Client: What surface does this antibody Fv cover on its target, a tetratricopeptide repeat protein from Curtobacterium?

The target sequence, possibly a single domain, is: MSEYDVLVAECVGTALEAVMRQHRGKALLANGETERAVEDFQRAVELRRTADPVLLASAEQGLAVARARVDRGSSQPKWRATGW

The starting design is: VH: QVQLVQSGAEVKKPGSSVKVSCKASGGNSRLYAVHWVRQAPGQGLEWMGIIISTRGTAYYNQRFKGRVTITADESTSTAYMELSSLRSEDTAVYYCARPDPESPNFDVLAVWGQGTLVTVSS VL: DIVMTQTPLSLSVTPGQPASISCRSSQSLVELDGDTLLHWYLQKPGQSPQLLIYEVSNRASGVPDRFSGSGSGTDFTLKISRVEAEDVGVYYCMQSLQSPYTFGQGTKLEIK

Structure prediction before any mutation:
């Protein structure tokens, strides 16, 4: 996770940004950080608008999955993630 | 476990159209994305296109030159592939497939339908 | 289109012996960040294809560890350390880097 935070920050505004956001988004989904994953996939979709259609489609799938998981957990705000 | 169940085999005449359905059931039946792949008898696999069902946006292999239309109905968890202006070389088994939405690998075809044989003959 | 070329196209193997299948792409399958978008599928007789290995070397869920994948750039290999009767079928490599997704011609594995 922290490796991707550095990579994304270094890649903002470069050709690599979309790819790095896609990868961080996938990692965030795997770790249950779904709201952050939505943000990364949204940005990846924006950046890939004119890219190869299958790369855009991959980002769009990530966004759809991430949004659905946010909806499933909408009764569990992030401030409650510390649990008991 | 998600299953993709396709409509039954079809026999068509040249020049007609066919529409194959692919319904997701069991497990997480939301579609998200569905690919279509065909296989002519004794031949390899050929990717036809994909639909992102949440946006309704489809992307196609250009070799089909606008003869293929891929759609989805989220309310019934069903994707459709329509191939028009059928030719004898369109005789094939047509598969739907999708990534596992619980996996970070959105570009691999993890779940496949059983296939639909479409035979085009005069 | 990215052309995927498999060799051999047909393979006959004694049970318990290793098998190796080569896949070569007409251009690099490495995405800008270093991920390599090369996957393997197995189609057993009379069945739909099934995912075997994704991103060169990662086994899909339920795939035995006698299957392994390797390679980089444009040259990839699928290995079966000890072939079993249930491994018969046609093996396909596929790239997902650019549209259209393209498959190799397939390698038919048979038991002799």
């Amino acid at each position: 996770m922290s490796e991707y935070d550095v990579l994304v920050a270094e890649c903002v505004g470069t050709a690599l940004e979309a790819v790095m956001r896609q990868h961080r988004g996938k990692a965030l989904l795997a770790n249950g950080e779904t709201e952050r994953a939505v943000e990364d996939f949204q940005r990846a979709v924006e950046l890939r608008r004119t890219a190869d259609p299958v790369l855009l489609a991959s980002a769009e799938q990530g966004l759809a999955v991430a949004r659905a998981r946010v909806d499933r957990g909408s009764s569990q705000p992030k401030w409650r993630a510390t649990g008991w | 476990q998600v299953q993709l169940v396709q409509s039954g085999a079809e026999v068509k005449k040249p020049g007609s159209s066919v529409k194959v359905s692919c319904k997701a059931s069991g497990g997480n039946s939301r579609l998200y994305a569905v690919h279509w792949v065909r296989q002519a008898p004794g031949q390899g696999l050929e990717w036809m296109g994909i639909i992102i069902s949440t946006r309704g946006t489809a992307y196609y292999n250009q070799r089909f030159k606008g003869r293929v239309t891929i759609t989805a109905d989220e309310s019934t968890s069903t994707a459709y592939m329509e191939l028009s202006s059928l030719r004898s070389e369109d005789t094939a088994v047509y598969y739907c497939a999708r990534p596992d939405p619980e996996s970070p690998n959105f570009d691999v075809l993890a779940v496949w339908g059983q296939g639909t044989l479409v035979t085009v003959s005069s | 289109d990215i052309v995927m070329t498999q060799t051999p196209l047909s393979l006959s193997v004694t049970p318990g012996q290793p098998a190796s299948i080569s896949c070569r792409s007409s251009q690099s399958l490495v995405e800008l960040d270093g991920d390599t978008l090369l996957h393997w599928y197995l189609q057993k007789p009379g069945q739909s294809p099934q995912l075997l290995i994704y991103e060169v070397s990662n086994r899909a869920s339920g795939v035995p560890d006698r299957f392994s994948g390797s390679g980089s750039g444009t040259d990839f290999t699928l290995k079966i350390s000890r072939v079993e009767a249930e491994d018969v079928g046609v093996y396909y490599c596929m790239q997902s880097l650019q549209s259209p997704y393209t498959f190799g011609q397939g390698t038919k594995l048979e038991i002799k």

Consultant: It covers a mostly helical face. The heavy chain, HC, lies along target residues P53 to R69 and reaches K26 and F41. The light chain, LC, meets target L16, V19, H23, R48, D52 and V54. Numbering is sequential along each chain, with no antibody scheme. None of these binders has been made or assayed, so every structure and outcome here is a prediction.

Client: With the start as the running best, what does HC F106R do?

Consultant: It is strongly disfavored by the calculation. In CDR-H3, the phenylalanine rests against target K26, F41, Q61 and G62, and makes a backbone hydrogen bond with Q61. The arginine design has no reliable pose, but a charged group probably suits this ring's niche poorly.

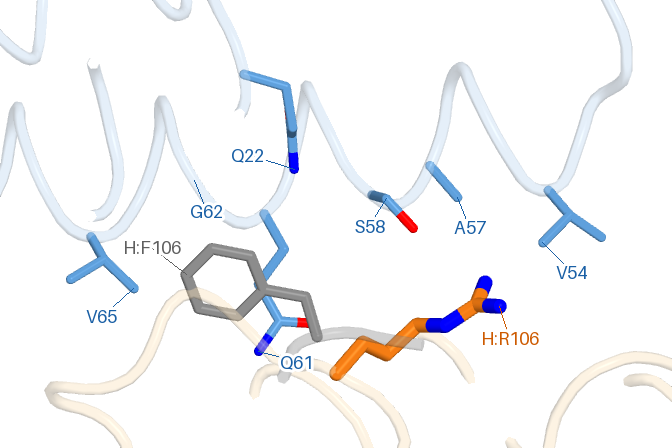
HC F106R near target S58, Q61 and G62, with the old side chain gray, the new one orange and target residues blue. These views use one predicted model apiece and draw its polar contacts as dashes; the text counts only contacts that most of the models share.

Client: What about LC S99T, in CDR-L3?

Consultant: That is a predicted loss. The serine hydrogen-bonds to D52, in a target loop, through both backbone and side chain. Threonine keeps a hydroxyl, though its extra methyl may disturb that geometry. Its placement is too uncertain to tell.

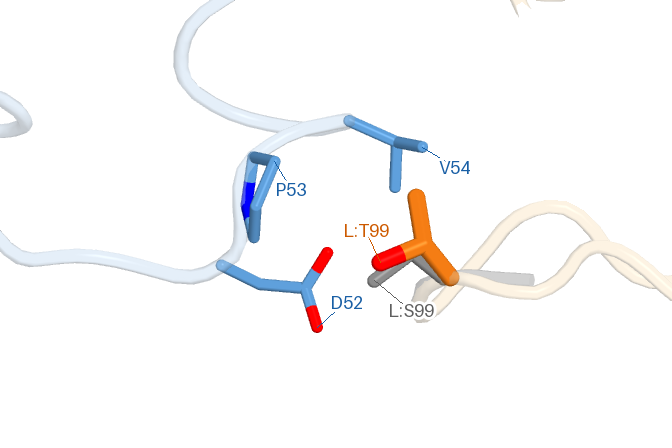
LC S99T laid onto the earlier design's pose, beside target D52, P53 and V54.

Client: How does HC F106L fare?

Consultant: It scores below the running best, with no dependable pose. The drop is smaller than with arginine, which suggests that staying hydrophobic helps, but that leucine cannot replace the broad ring against target F41 and G62.

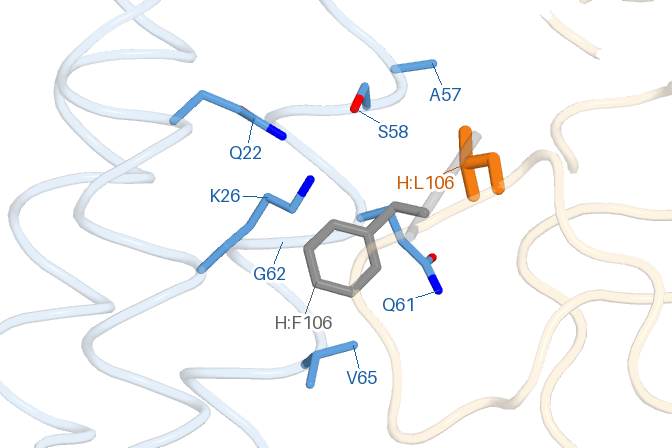
HC F106L with target K26, Q61, G62 and V65.

Client: And LC E31Y, in CDR-L1?

Consultant: It scores about level, so glutamate stays. Its salt bridge to target R48 becomes a hydrogen bond from tyrosine, which keeps contact with target V19 and adds L55. Elsewhere, HC P99 gains target Q61, while HC I52 loses it and HC P104 lets go of target K26. These changes may cancel out.

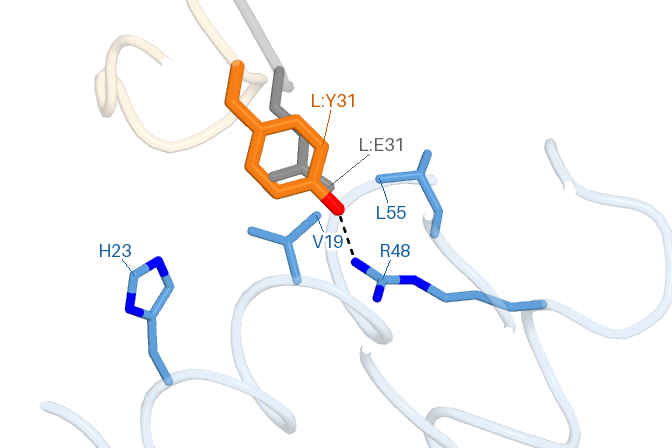
LC E31Y among target V19, H23, R48 and L55.

Client: What happens with HC I50N, in CDR-H2?

Consultant: This design is expected to be a weaker binder. The isoleucine only grazes target A57 and Q61, and the variant cannot be placed with confidence, so the contacts do not explain the result.

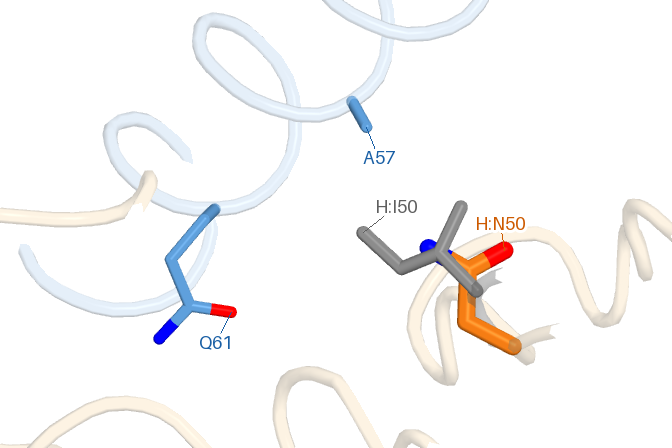
HC I50N beside target A57 and Q61.

Client: How about HC Y59Q, in the same CDR?

Consultant: The calculation disfavors it. Tyrosine lays its ring against target P53 and A57 and hydrogen-bonds to E60. Glutamine's position is uncertain. It can form hydrogen bonds too, so the missing ring may be what matters.

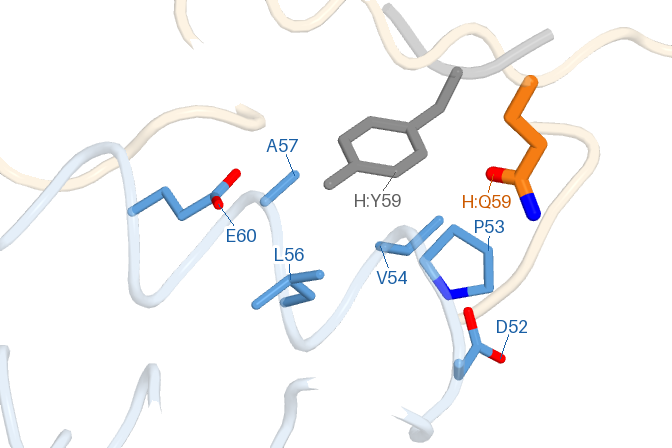
HC Y59Q with target P53, A57 and E60.

Client: What does HC E102Q do in CDR-H3?

Consultant: It gives a predicted loss. The glutamate forms a salt bridge with target R69. There is no trustworthy pose for the variant, but glutamine is nearly the same size and neutral, so lost charge attraction is the likely cause.

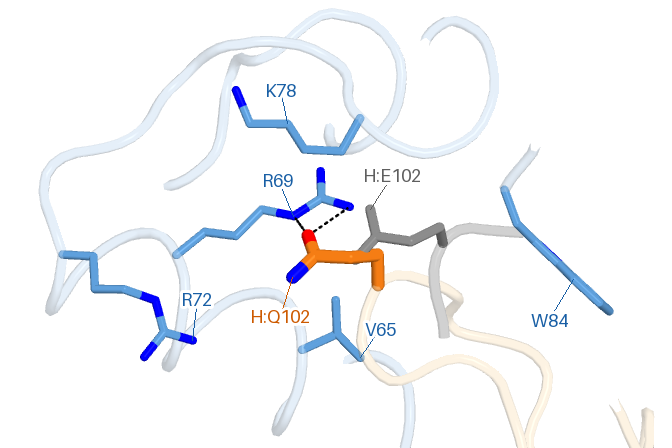
HC E102Q near target V65, R69 and R72.

Client: And HC I50T?

Consultant: It scores below the running best, without a reliable pose. Threonine keeps isoleucine's branching but, like asparagine, is smaller and more polar. With so little contact to target A57 and Q61, hydrophobic bulk here may instead support the antibody's own binding surface.

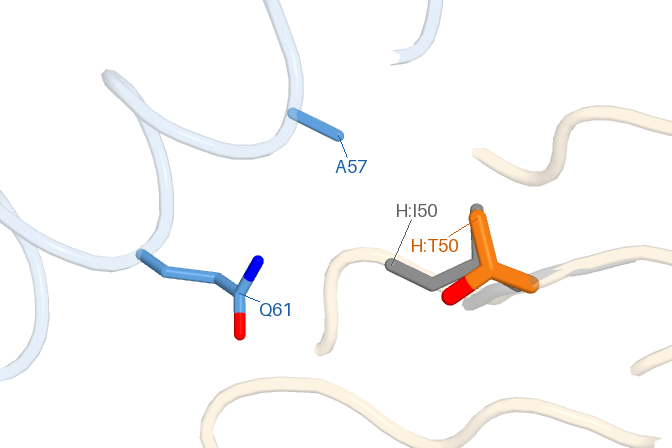
HC I50T laid onto the earlier design's pose, beside target A57 and Q61.

Client: What comes of LC L97M, in CDR-L3?

Consultant: The prediction is essentially unchanged, and leucine stays. Either side chain just brushes target V54 and L55. Farther off, HC E102 switches its salt bridge from target R69 to R72, HC F106 gains target V65, and HC P104 loses its backbone bond to target K26.

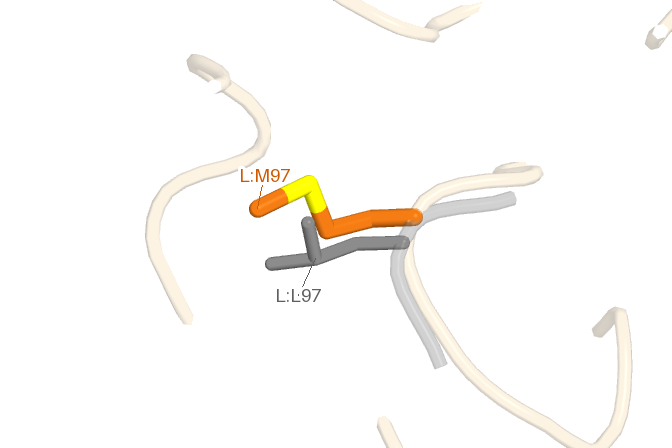
LC L97M, with no target residue close enough to draw.

Client: And next door, LC S96A?

Consultant: That mutation is disfavored by the calculation. Serine has only marginal contact with target V54 and L55, and the alanine design's pose is unresolved. The hydroxyl might help shape the loop, but the contacts offer no clear explanation.

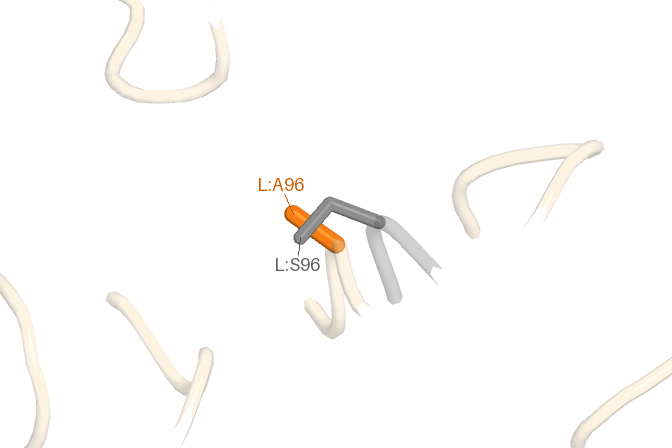
LC S96A, with no target residue in drawing range.

Client: What about HC A33T, in CDR-H1?

Consultant: It is a predicted gain and becomes the running best. Alanine simply sits against target Q61, whereas threonine keeps that contact and adds backbone and side-chain hydrogen bonds to it. HC P99 also meets Q61 as HC I52 leaves it, and HC Y59 loses target A57 and its bond to E60. Giving the glutamine's amide polar partners plausibly outweighs those losses.

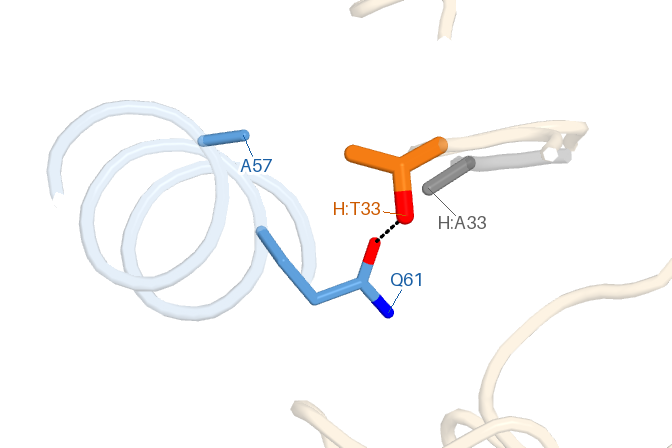
HC A33T beside target A57 and Q61.

Client: With that threonine carried forward, what does HC P104L do?

Consultant: It scores above the running best and is kept. In the threonine design, this CDR-H3 proline hardly reaches target K26. Leucine lies against K26 and L29 and makes a backbone hydrogen bond to K26. A longer nonpolar side chain probably suits the target's leucine and the hydrocarbon stem of its lysine.

Other contacts shift too. HC F106 trades target L29 for S58 and V65, HC T33 loses its packing against target Q61, and HC P101 loses a backbone bond to target R69.

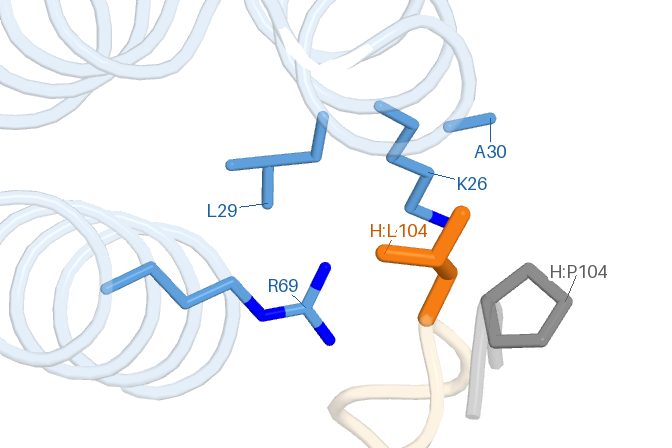
HC P104L with target K26, L29, A30 and R69.

Client: On that background, how does LC L97I compare?

Consultant: It comes out about even and is not kept. Isoleucine skims target V54 and L55 just as leucine does. Together with methionine, it suggests that this position tolerates similarly sized hydrophobic residues.

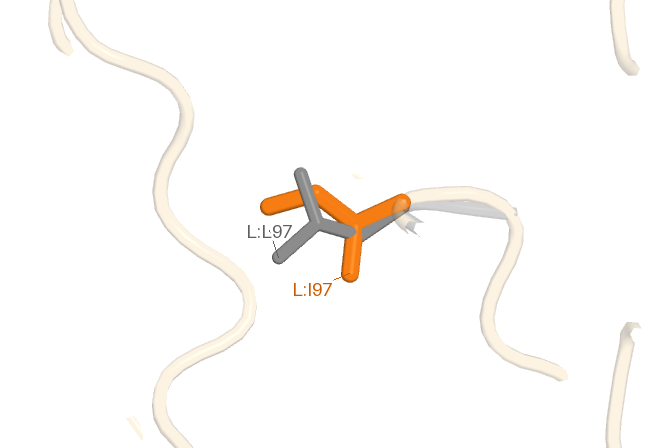
LC L97I, with no target residue near enough to show.

Client: What is the effect of HC F106N?

Consultant: The design is expected to be a much weaker binder. In the running best, the ring touches target K26, F41, S58, Q61, G62 and V65. Asparagine yields no credible pose and is probably too small and polar to fill that space. All three replacements point to a need for the large nonpolar ring.

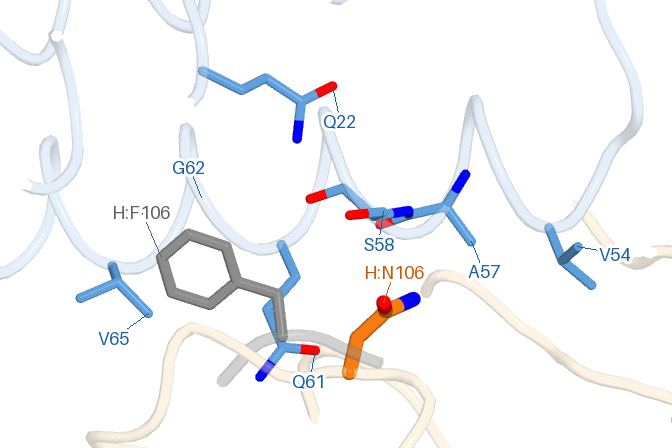
HC F106N near target S58, Q61, G62 and V65.

Client: And HC L104D?

Consultant: It scores below the running best. Aspartate gives up leucine's packing against target K26 and L29, along with the backbone bond, and keeps only a glancing contact with K26. An acid beside a lysine may look attractive, but no salt bridge appears. Nonpolar contact seems to count for more here.

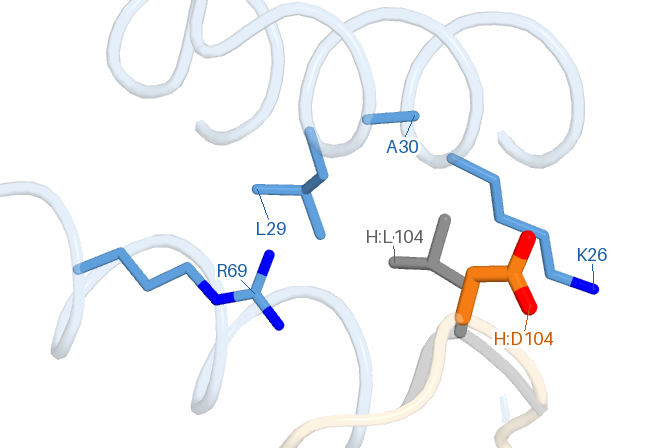
HC L104D with target K26, L29, A30 and R69.

Client: How does LC S96K fare?

Consultant: It is a large predicted loss. Serine lightly touches target V54 and L55, and lysine only V54. HC D107 gains a hydrogen bond to target S58, but HC W47, L104 and F106 lose their packing against target V54, K26 and S58, respectively. A long, charged side chain may unsettle the neighboring interface. Since alanine is also disfavored, both small size and the hydroxyl may matter.

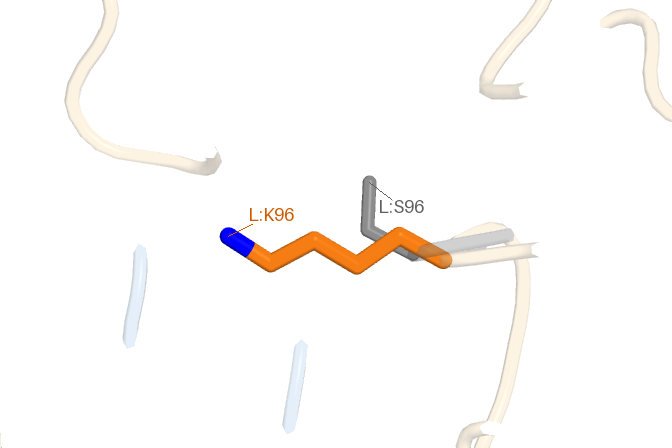
LC S96K, with no target residue close enough to appear.

Client: What about LC Y101V, in CDR-L3?

Consultant: The calculation favors it, making it the running best. Tyrosine rests against target V54, which valine scarcely reaches, while HC I52 gains contact with target L56. The smaller residue might let the chains settle differently, but the contacts alone do not account for the gain.

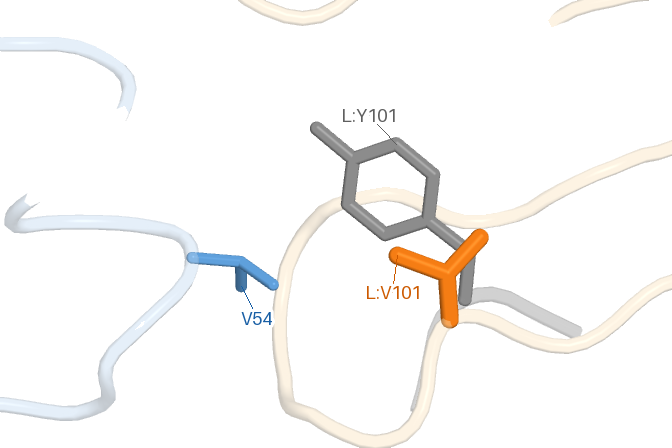
LC Y101V beside target V54.

Client: Which design ranks highest overall?

Consultant: The one carrying HC A33T, HC P104L and LC Y101V. It scores far above the start, and its interface is predicted with confidence.

Its sequence is: VH: QVQLVQSGAEVKKPGSSVKVSCKASGGNSRLYTVHWVRQAPGQGLEWMGIIISTRGTAYYNQRFKGRVTITADESTSTAYMELSSLRSEDTAVYYCARPDPESLNFDVLAVWGQGTLVTVSS VL: DIVMTQTPLSLSVTPGQPASISCRSSQSLVELDGDTLLHWYLQKPGQSPQLLIYEVSNRASGVPDRFSGSGSGTDFTLKISRVEAEDVGVYYCMQSLQSPVTFGQGTKLEIK

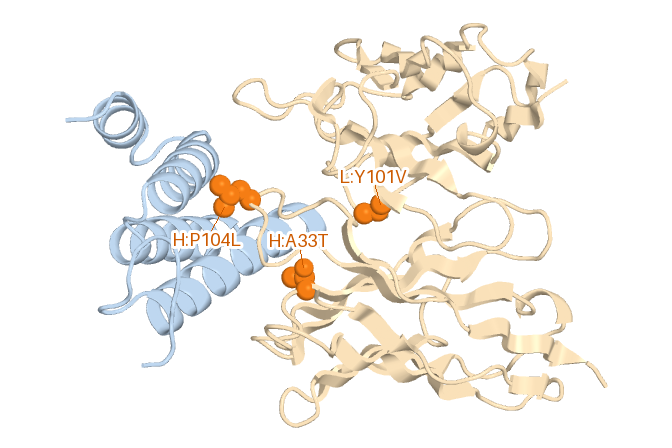
The whole final complex, with the target pale blue, the binder pale orange and the side chains that differ from the start as orange spheres.

Client: So what does this target want from a binder?

Consultant: The predictions favor a hydrophobic CDR-H3 anchor, with phenylalanine at HC 106 against target K26, F41 and the helix around Q61, and leucine at HC 104 against target K26 and L29. Around it, they favor threonine at HC 33 to hydrogen-bond with target Q61, serine at LC 99 for target D52, an acid at HC 102 near target R69 and R72, and tyrosine at HC 59 against target P53.

Positions with little direct contact matter as well. The calculation prefers isoleucine at HC 50, serine at LC 96 and valine over tyrosine at LC 101, while LC 31 accepts tyrosine and LC 97 accepts methionine or isoleucine. It disfavors aspartate at HC 104, small polar residues at HC 50, and even the modest changes LC S99T and HC E102Q. The largest predicted losses, and the mutations most worth avoiding, come from arginine or asparagine at HC 106 and lysine at LC 96.